Nanobody design against holo-[acyl-carrier-protein] synthase

The target is bacterial holo-[acyl-carrier-protein] synthase.

Target sequence: MIIGIGTDLCNIDRITTILGKKESGRFIKRLFSCEEIEASSAFSMTKAAFFAKRFAAKEAFVKALGTGFRHSISFQDISISNDSLGAPKVNISGKAALLLEEKKPPRHTLSIHLSLSDDHPWALAFVVIEACPE

Starting nanobody, numbered sequentially: QVQLVESGGGLVQAGGSLRLSCAASGRTSSVNIFGWFRQAPGKERDIVAAIEPSSGRLYYADSVKGRFTISRDNAKNTVYLQMNSLKPEDTAVYYCNAIPIDNETNKVSSSWGQGTQVTVSS

Computed backbone of the complex, before any changes:
């Protein structure tokens, strides 16, 4: 059964502006994991789109979780990676993982589905959280 | 897989203390978070406290902050919940939980103990 759905749009041009600022390194380190930052080096010409999609993914996940930001979920608790075929994966830790576990029905496994797209100036993310009986 | 066995529950008067233990066995090195949850009769299961082994980060529910302490002994593969200044509203079954690191699948599963009863009388 579906226990949560979330979507978010992120304006890539806002990310481009942030990346051009003196403080960009601090901003990026607050929002993205070391793994995400390292992966961005392969996207030097499209770095703003890379980060915009991952920002949208984290926002979409929090919306799908349904707890809102009142529970102080850190952006560092949510990390986006890709498998060998390039499909995006969500890695959950910290407070986000605990809230997700609290929401999970007994004797179920959760599946987190993520889709990313961009069409300048927009980055889009969709998250579906599905609970399946064990 | 990780197996979890809780102990240390019991009956205690308000203001008293208890220490819960959770013995973990199996693939404990892959665990991302160890947690304590509780369920009172007729209520949903709530998070109490958690520890992230890799970072040492600790999490507490607001209702127990300052009264409960979570800790971990790596050598014994045991997670503890020290409960001080107990209140009647702390009465519940307490469950130990382990959430594994999952960097290779889109699935999240976890392990639960059978629970230990804590009863706080007024």
């Amino acid at each position: 059964m579906i226990i949560g759905i979330g979507t978010d749009l992120c304006n890539i041009d806002r990310i481009t502006t942030i990346l051009g600022k003196k403080e960009s390194g601090r901003f990026i380190k607050r929002l993205f994991s070391c793994e995400e930052i390292e992966a961005s080096s392969a996207f030097s010409m499209t770095k703003a789109a890379f980060f915009a999609k991952r920002f949208a993914a984290k926002e979409a996940f929090v919306k799908a979780l349904g707890t809102g930001f009142r529970h102080s979920i850190s952006f560092q608790d949510i990390s986006i990676s890709n498998d060998s075929l390039g499909a995006p994966k969500v890695n959950i830790s910290g407070k986000a993982a605990l809230l997700l576990e609290e929401k999970k029905p007994p004797r179920h496994t959760l599946s987190i589905h993520l889709s990313l797209s961009d069409d300048h100036p927009w980055a889009l993310a969709f998250v579906v959280i599905e609970a399946c009986p064990e | 897989q990780v197996q979890l066995v809780e102990s240390g529950g019991g009956l205690v008067q308000a203001g008293g203390s208890l220490r819960l233990s959770c013995a973990a066995s199996g693939r404990t090195s892959s665990v991302n978070i160890f947690g304590w949850f509780r369920q009172a009769p007729g209520k949903e299961r709530d998070i109490v406290a958690a520890i992230e082994p890799s970072s040492g980060r600790l999490y507490y529910a607001d209702s127990v902050k300052g009264r409960f302490t979570i800790s971990r002994d790596n050598a014994k593969n045991t997670v503890y919940l020290q409960m001080n200044s107990l209140k009647p509203e702390d009465t519940a079954v307490y469950y130990c939980n382990a959430i594994p690191i999952d960097n290779e699948t889109n699935k999240v599963s976890s392990s639960w103990g059978q629970g230990t009863q804590v009863t706080v009388s007024s």

Every structure, and every gain, loss or lack of change in binding, is a computational estimate rather than a measurement.

The binder's Ile99, in CDR3, packs against the target's helix residue Glu101. What does I99L do?

Result: Weaker binding is expected, and no reliable pose emerges. Leucine branches farther from the backbone, which may suit this spot less well.

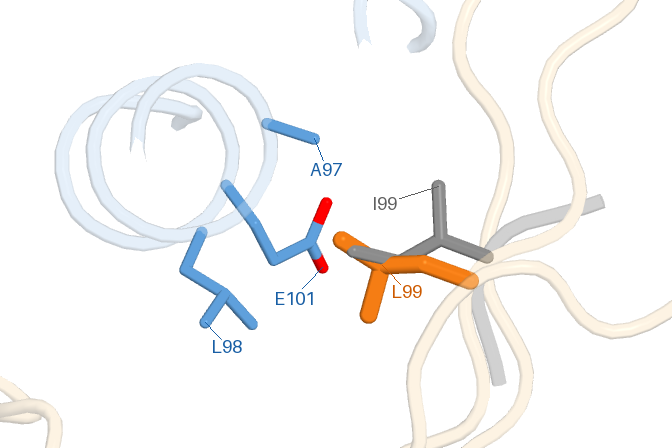
I99L near target Ala97, Leu98 and Glu101, with the old side chain gray, the new one orange and target residues blue. Dashes in these pictures mark polar contacts in a single prediction; a bond that most other predictions lack is treated as absent in the text.

In CDR1, Asn32 hydrogen-bonds to the backbone of target Ile92. How does N32H fare?

Result: This design is expected to be a stronger binder and becomes the parent sequence. His32 rests against target Ser93, while binder Asn106 gains a hydrogen bond to the target's Pro88 backbone. The benefit could be partly indirect.

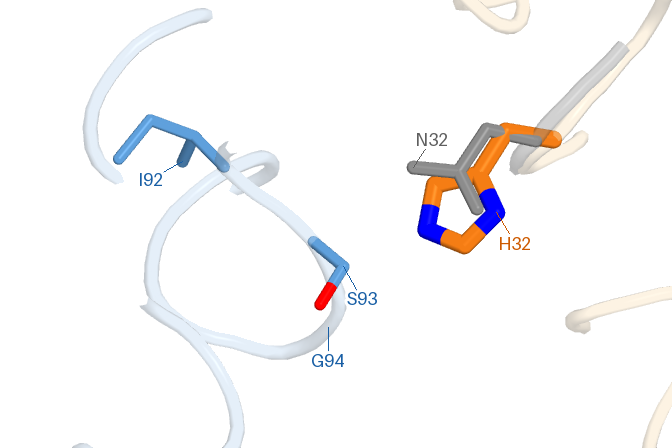
N32H beside target Ile92, Ser93 and Gly94.

In CDR3, Pro100 has no lasting contact, Asp102 grazes target Asn91, and Asn106 packs on target Lys89 and bonds to the backbone of Pro88, Val90 and Ile112. What follows from P100L/D102N/N106Q?

Result: A much stronger binder is expected, and all three substitutions enter the parent sequence. Gln106 keeps those contacts except Pro88 and adds packing on Val90, while Leu100 and Asn102 make no lasting contact. Binder Asn103 and Lys107 gain hydrogen bonds to target Asn91 and Ser111, although His32 leaves Ser93. The loop may sit better along the target's strands, but no single substitution can be credited.

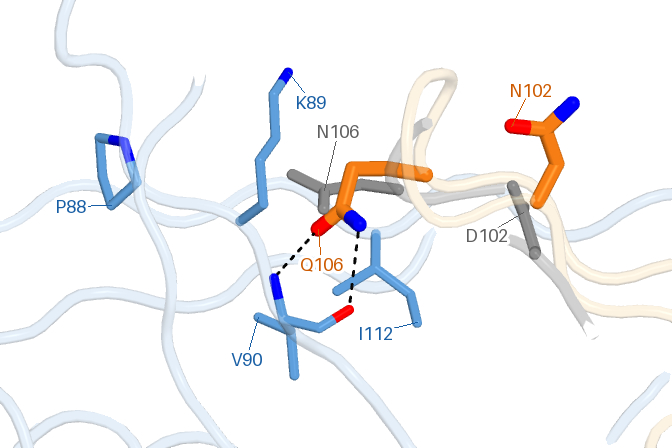
N106Q and D102N with target Pro88, Lys89, Val90 and Ile112.

In CDR2, Glu52 bonds to the target's Gly94 backbone and Arg57 forms a salt bridge with target Asp77. In CDR3, Ser109 brushes target Thr109. What about E52A/R57N/S109T?

Result: The design is expected to bind much more weakly than the parent sequence and has no dependable pose. Removing two charged contacts together may contribute.

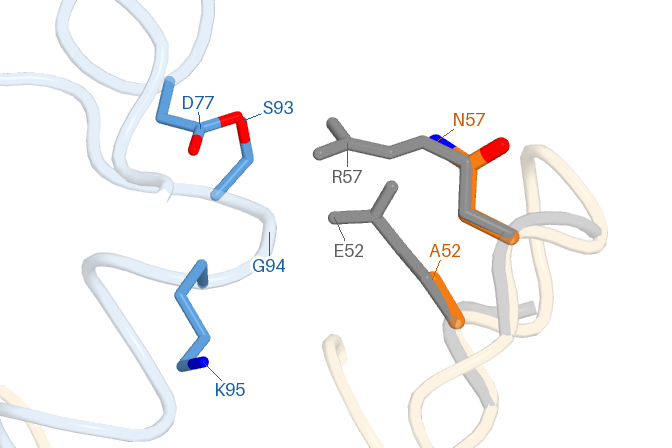
R57N and E52A laid onto the earlier design's pose, near target Asp77, Ser93, Gly94 and Lys95.

CDR3's Asn103 packs on and hydrogen-bonds to target Asn91, and Ser110 bonds to target Glu101 and Lys104. How does N103D/S110A compare?

Result: Expect a far weaker binder, whose placement is uncertain. Alanine lacks serine's hydroxyl and aspartate lacks asparagine's donor group, so either could disrupt these bonds.

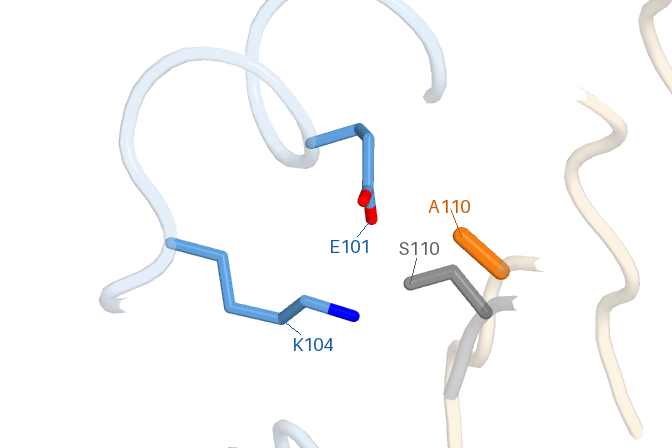
S110A with target Glu101 and Lys104.

Binder Glu52 bonds to the target's Gly94 backbone, and Ile99 now lies against target Leu98 and Glu101. What happens with E52N/I99L?

Result: Predicted binding falls sharply. Asn52 holds no contact, and Leu99 trades Leu98 for Ala97. Leucine was already unfavorable alone, and the shorter asparagine may add to the cost.

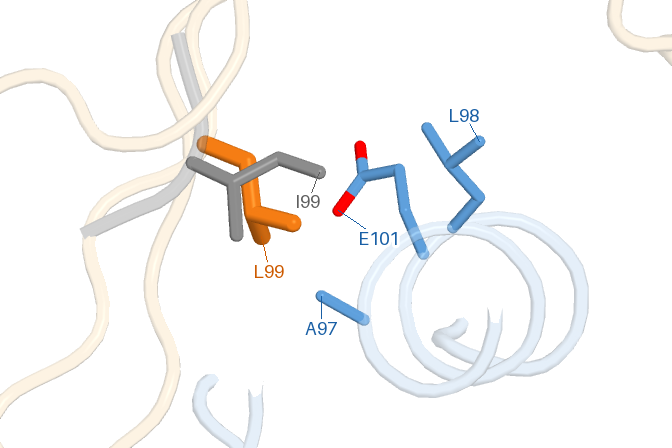
I99L against target Ala97, Leu98 and Glu101.

The binder's Ser110 hydrogen-bonds to target Glu101 and Lys104. What is the effect of S110T?

Result: It is expected to be a much weaker binder. Thr110 still bonds to Glu101 and now presses against it, but the Lys104 bond disappears, as does binder Asn97's bond to Glu101. The extra methyl group probably crowds a tight polar network.

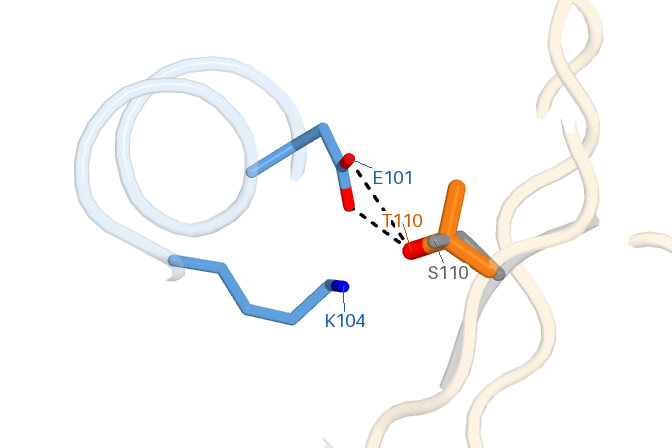
S110T between target Glu101 and Lys104.

Binder Glu52 reaches the target's Gly94 backbone, while Ser109 hardly meets target Thr109. Where does E52D/S109T land?

Result: This design is expected to be weaker. Thr109 packs against the target's Thr109, but Asp52 has no lasting contact. Aspartate may keep the charge without the necessary reach.

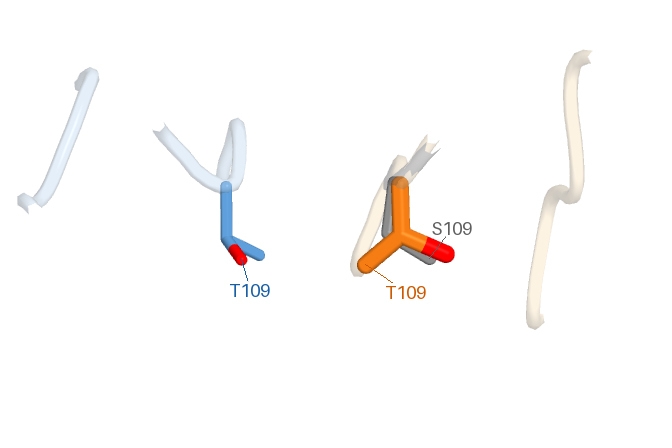
S109T beside target Thr109.

CDR2's Ala50 packs on target Leu98, Ile99 meets target Leu98 and Glu101, and CDR3's Ile101 skims target Ile92 and Ala97. What does A50G/I99L/I101E bring?

Result: A far weaker binder is expected. Gly50 nearly loses Leu98, Leu99 shifts toward Ala97, and binder Val108 leaves target Leu100. The new binder Glu101 and His32 both bond to the target's Ile92 backbone, apparently too little to offset the thinner nonpolar packing.

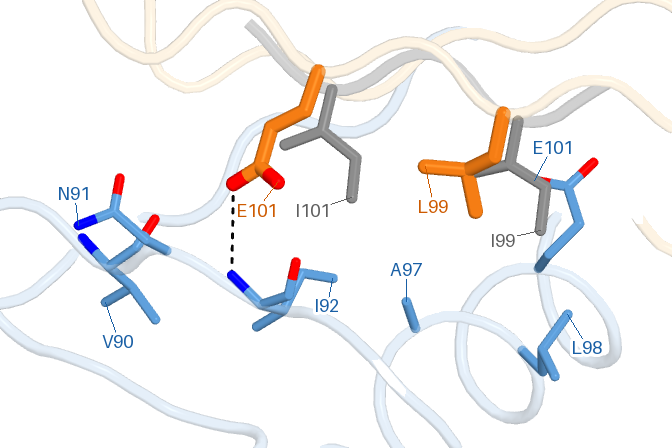
I99L and I101E with target Ile92, Ala97, Leu98 and Glu101.

Binder Glu52 bonds to target Gly94, CDR2's Tyr59 lies on target Lys95 and Leu98, and Ser109 brushes target Thr109. How does E52P/Y59P/S109D perform?

Result: Binding is expected to be much weaker. Pro52 loses contact, and Pro59 retains only Leu98. Asp109 bonds to and packs on target Thr109 but sits near the like-charged Glu134. Both repulsion and proline's backbone constraints are plausible causes.

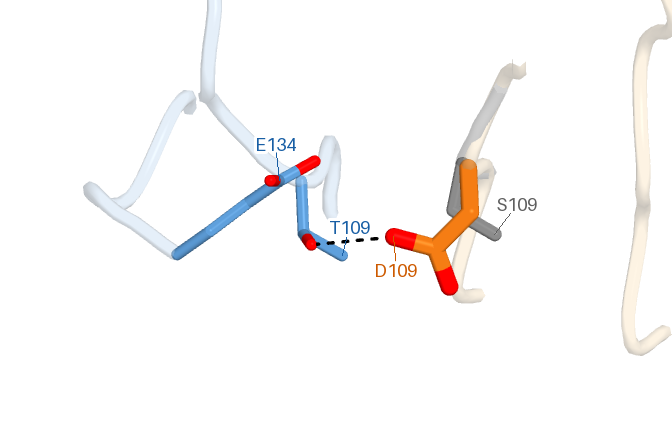
S109D near target Thr109 and Glu134.

CDR1's Ile33 packs on target Gly94 and Leu98, Arg57 pairs with target Asp77, and Ile99 touches target Leu98 and Glu101. What comes of I33Y/R57K/I99L?

Result: The combination is expected to be a weaker binder. Tyr33 spreads over target Ser93, Ala97 and Leu98 and bonds to the Gly94 backbone. Lys57 loses the salt bridge, and Leu99 again moves toward Ala97. Those two substitutions could mask any benefit from tyrosine.

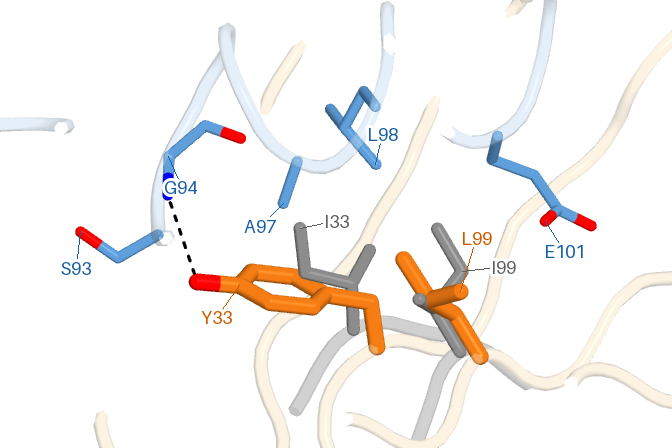
I33Y and I99L with target Ser93, Gly94, Ala97, Leu98 and Glu101.

Binder Ile33 covers target Gly94 and Leu98, and Ile99 covers target Leu98 and Glu101. What does I33V/I99V change?

Result: The expected binder is much weaker. Val33 keeps only Leu98, and Val99 only Glu101. Losing a carbon from each side chain probably leaves the helix less well covered.

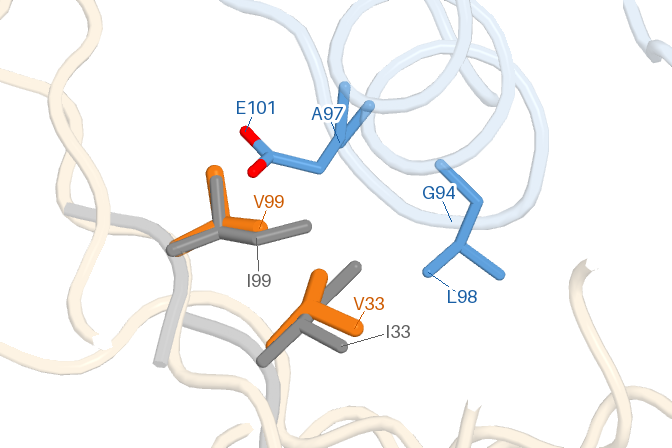
I33V and I99V facing target Gly94, Ala97, Leu98 and Glu101.

Binder His32 now only grazes target Ile92, while Ile33 sits on target Gly94 and Leu98. How does H32N/I33Y turn out?

Result: A stronger binder is expected, making this the new parent sequence. The restored Asn32 has no lasting contact, whereas Tyr33 covers Ser93, Gly94, Ala97 and Leu98 and bonds to the Gly94 backbone. The broad ring is the likelier contributor, though it is not tested alone. The gain comes despite losing Arg57's salt bridge, Tyr59's contact with Lys95 and Ile99's with Leu98.

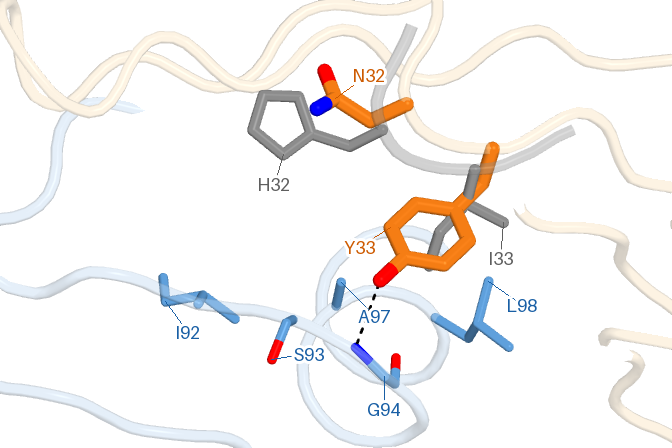
I33Y and H32N with target Ile92, Ser93, Gly94, Ala97 and Leu98.

CDR3's Val108 pairs backbone to backbone with target Leu110. What does V108D do?

Result: The design is expected to be a far weaker binder. The backbone bond survives, but binder Lys107 loses its bond to target Ser111. A carboxylate is probably ill suited to these largely nonpolar surroundings, and aspartate favors strand geometry less than valine does.

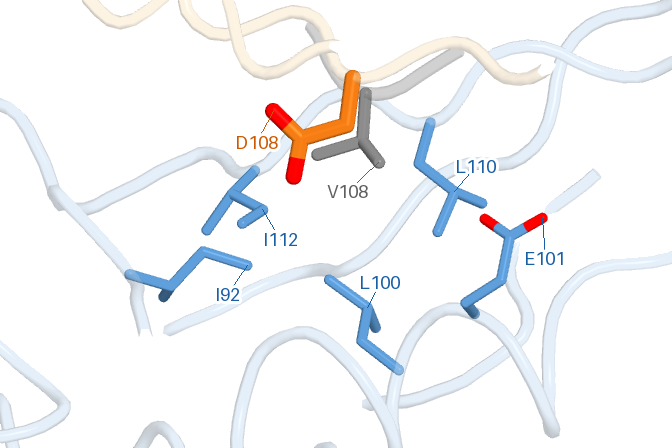
V108D among target Ile92, Leu100, Glu101, Leu110 and Ile112.

Binder Gln106 packs on target Lys89 and Val90 and bonds to the Val90 and Ile112 backbones, while Ser110 links target Glu101 and Lys104. What follows from Q106M/S110R?

Result: Much weaker binding is expected, with no trustworthy pose. Methionine lacks glutamine's hydrogen-bonding amide, and arginine may be too large where even threonine was unfavorable.

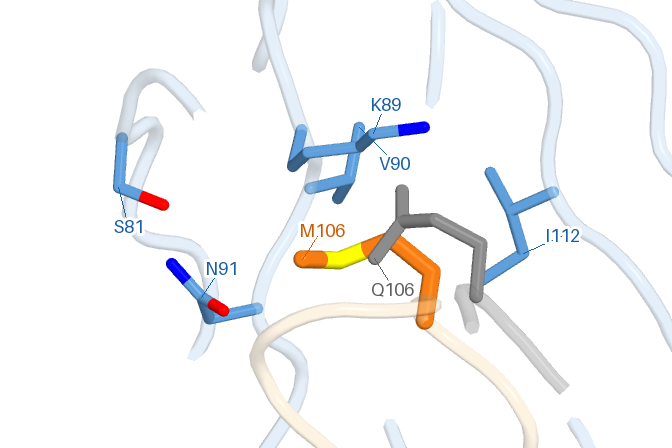
Q106M near target Lys89, Val90, Asn91 and Ile112.

In CDR3, Asn103 bonds to target Asn91, Glu104 brushes target Lys89, and Lys107 packs on target Thr109 and bonds to Ser111. How does N103Y/E104F/K107R compare?

Result: It is expected to be a weaker binder. Tyr103 packs on Asn91 but bonds to the Ile92 backbone instead, Phe104 scarcely reaches Lys89, and Arg107 keeps only Thr109. The added bulk seemingly fails to replace the original hydrogen bonds.

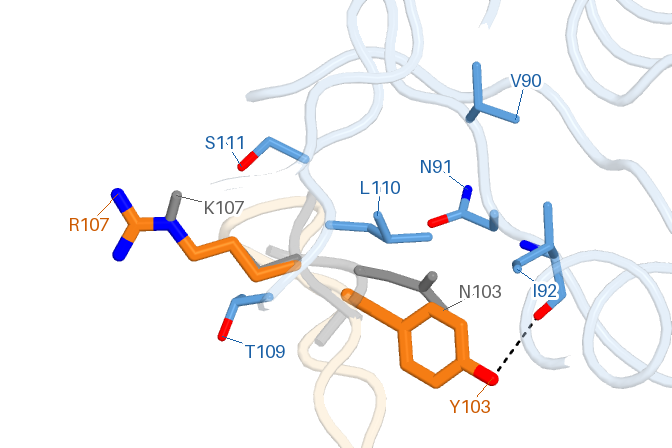
N103Y and K107R with target Asn91, Ile92, Thr109 and Ser111.

Binder Tyr33 covers target Ser93, Gly94, Ala97 and Leu98 and bonds to Gly94, while Tyr59 packs on Gly94 and Leu98. What is the effect of Y33F/Y59F?

Result: The design is expected to bind about equally well, and the parent sequence stays. Phe59 keeps both contacts, while Phe33 loses Ser93 and the hydrogen bond. Binder Glu52 and Arg57 regain their partners, and Trp112 leaves target Glu101. The rings appear to matter more than their hydroxyls, though the regained contacts may compensate.

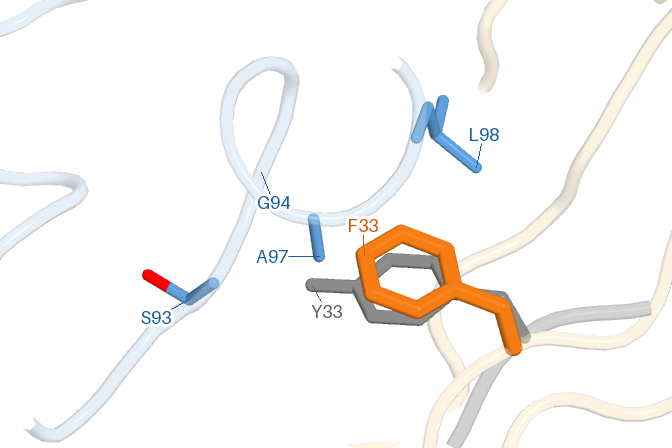
Y33F with target Ser93, Gly94, Ala97 and Leu98.

The best design overall carries I33Y/P100L/D102N/N106Q. It has a confidently modelled interface and is expected to be a much stronger binder than the starting nanobody.

Its sequence: QVQLVESGGGLVQAGGSLRLSCAASGRTSSVNYFGWFRQAPGKERDIVAAIEPSSGRLYYADSVKGRFTISRDNAKNTVYLQMNSLKPEDTAVYYCNAILINNETQKVSSSWGQGTQVTVSS

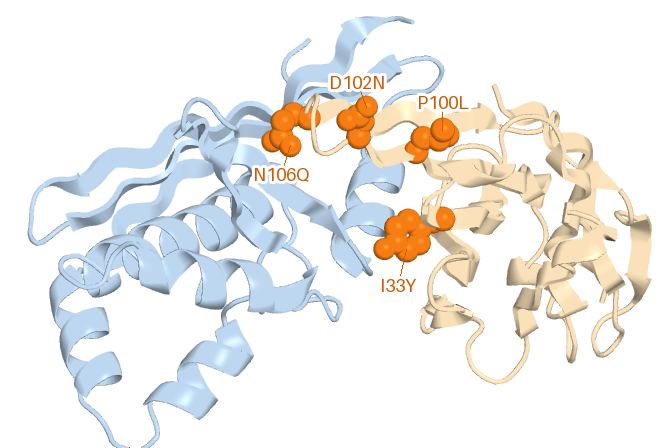
The whole final complex, with the target pale blue, the binder pale orange and side chains differing from the start as orange spheres.

On the target's helix, the predictions favor covering Ala97, Leu98 and the adjacent Gly94 with aromatic rings at binder positions 33 and 59, supported by Ala50. Target Glu101 is held by hydrogen bonds from Asn97 and the small Ser110, and by packing from Ile99 and framework Phe37 and Trp112. Along the target's strands, the predictions favor backbone pairing through Gln106 and a nonpolar Val108, with amides at 103 and 106 and lysine at 107 supplying further hydrogen bonds.

The clearest substitutions to avoid are leucine at binder position 99, threonine at 110 and aspartate at 108, each predicted to weaken binding on its own. Designs that replace Glu52 or Arg57, trim the nonpolar side chains facing the helix or put an acid near target Glu134 are also disfavored, though that evidence comes only from combined substitutions.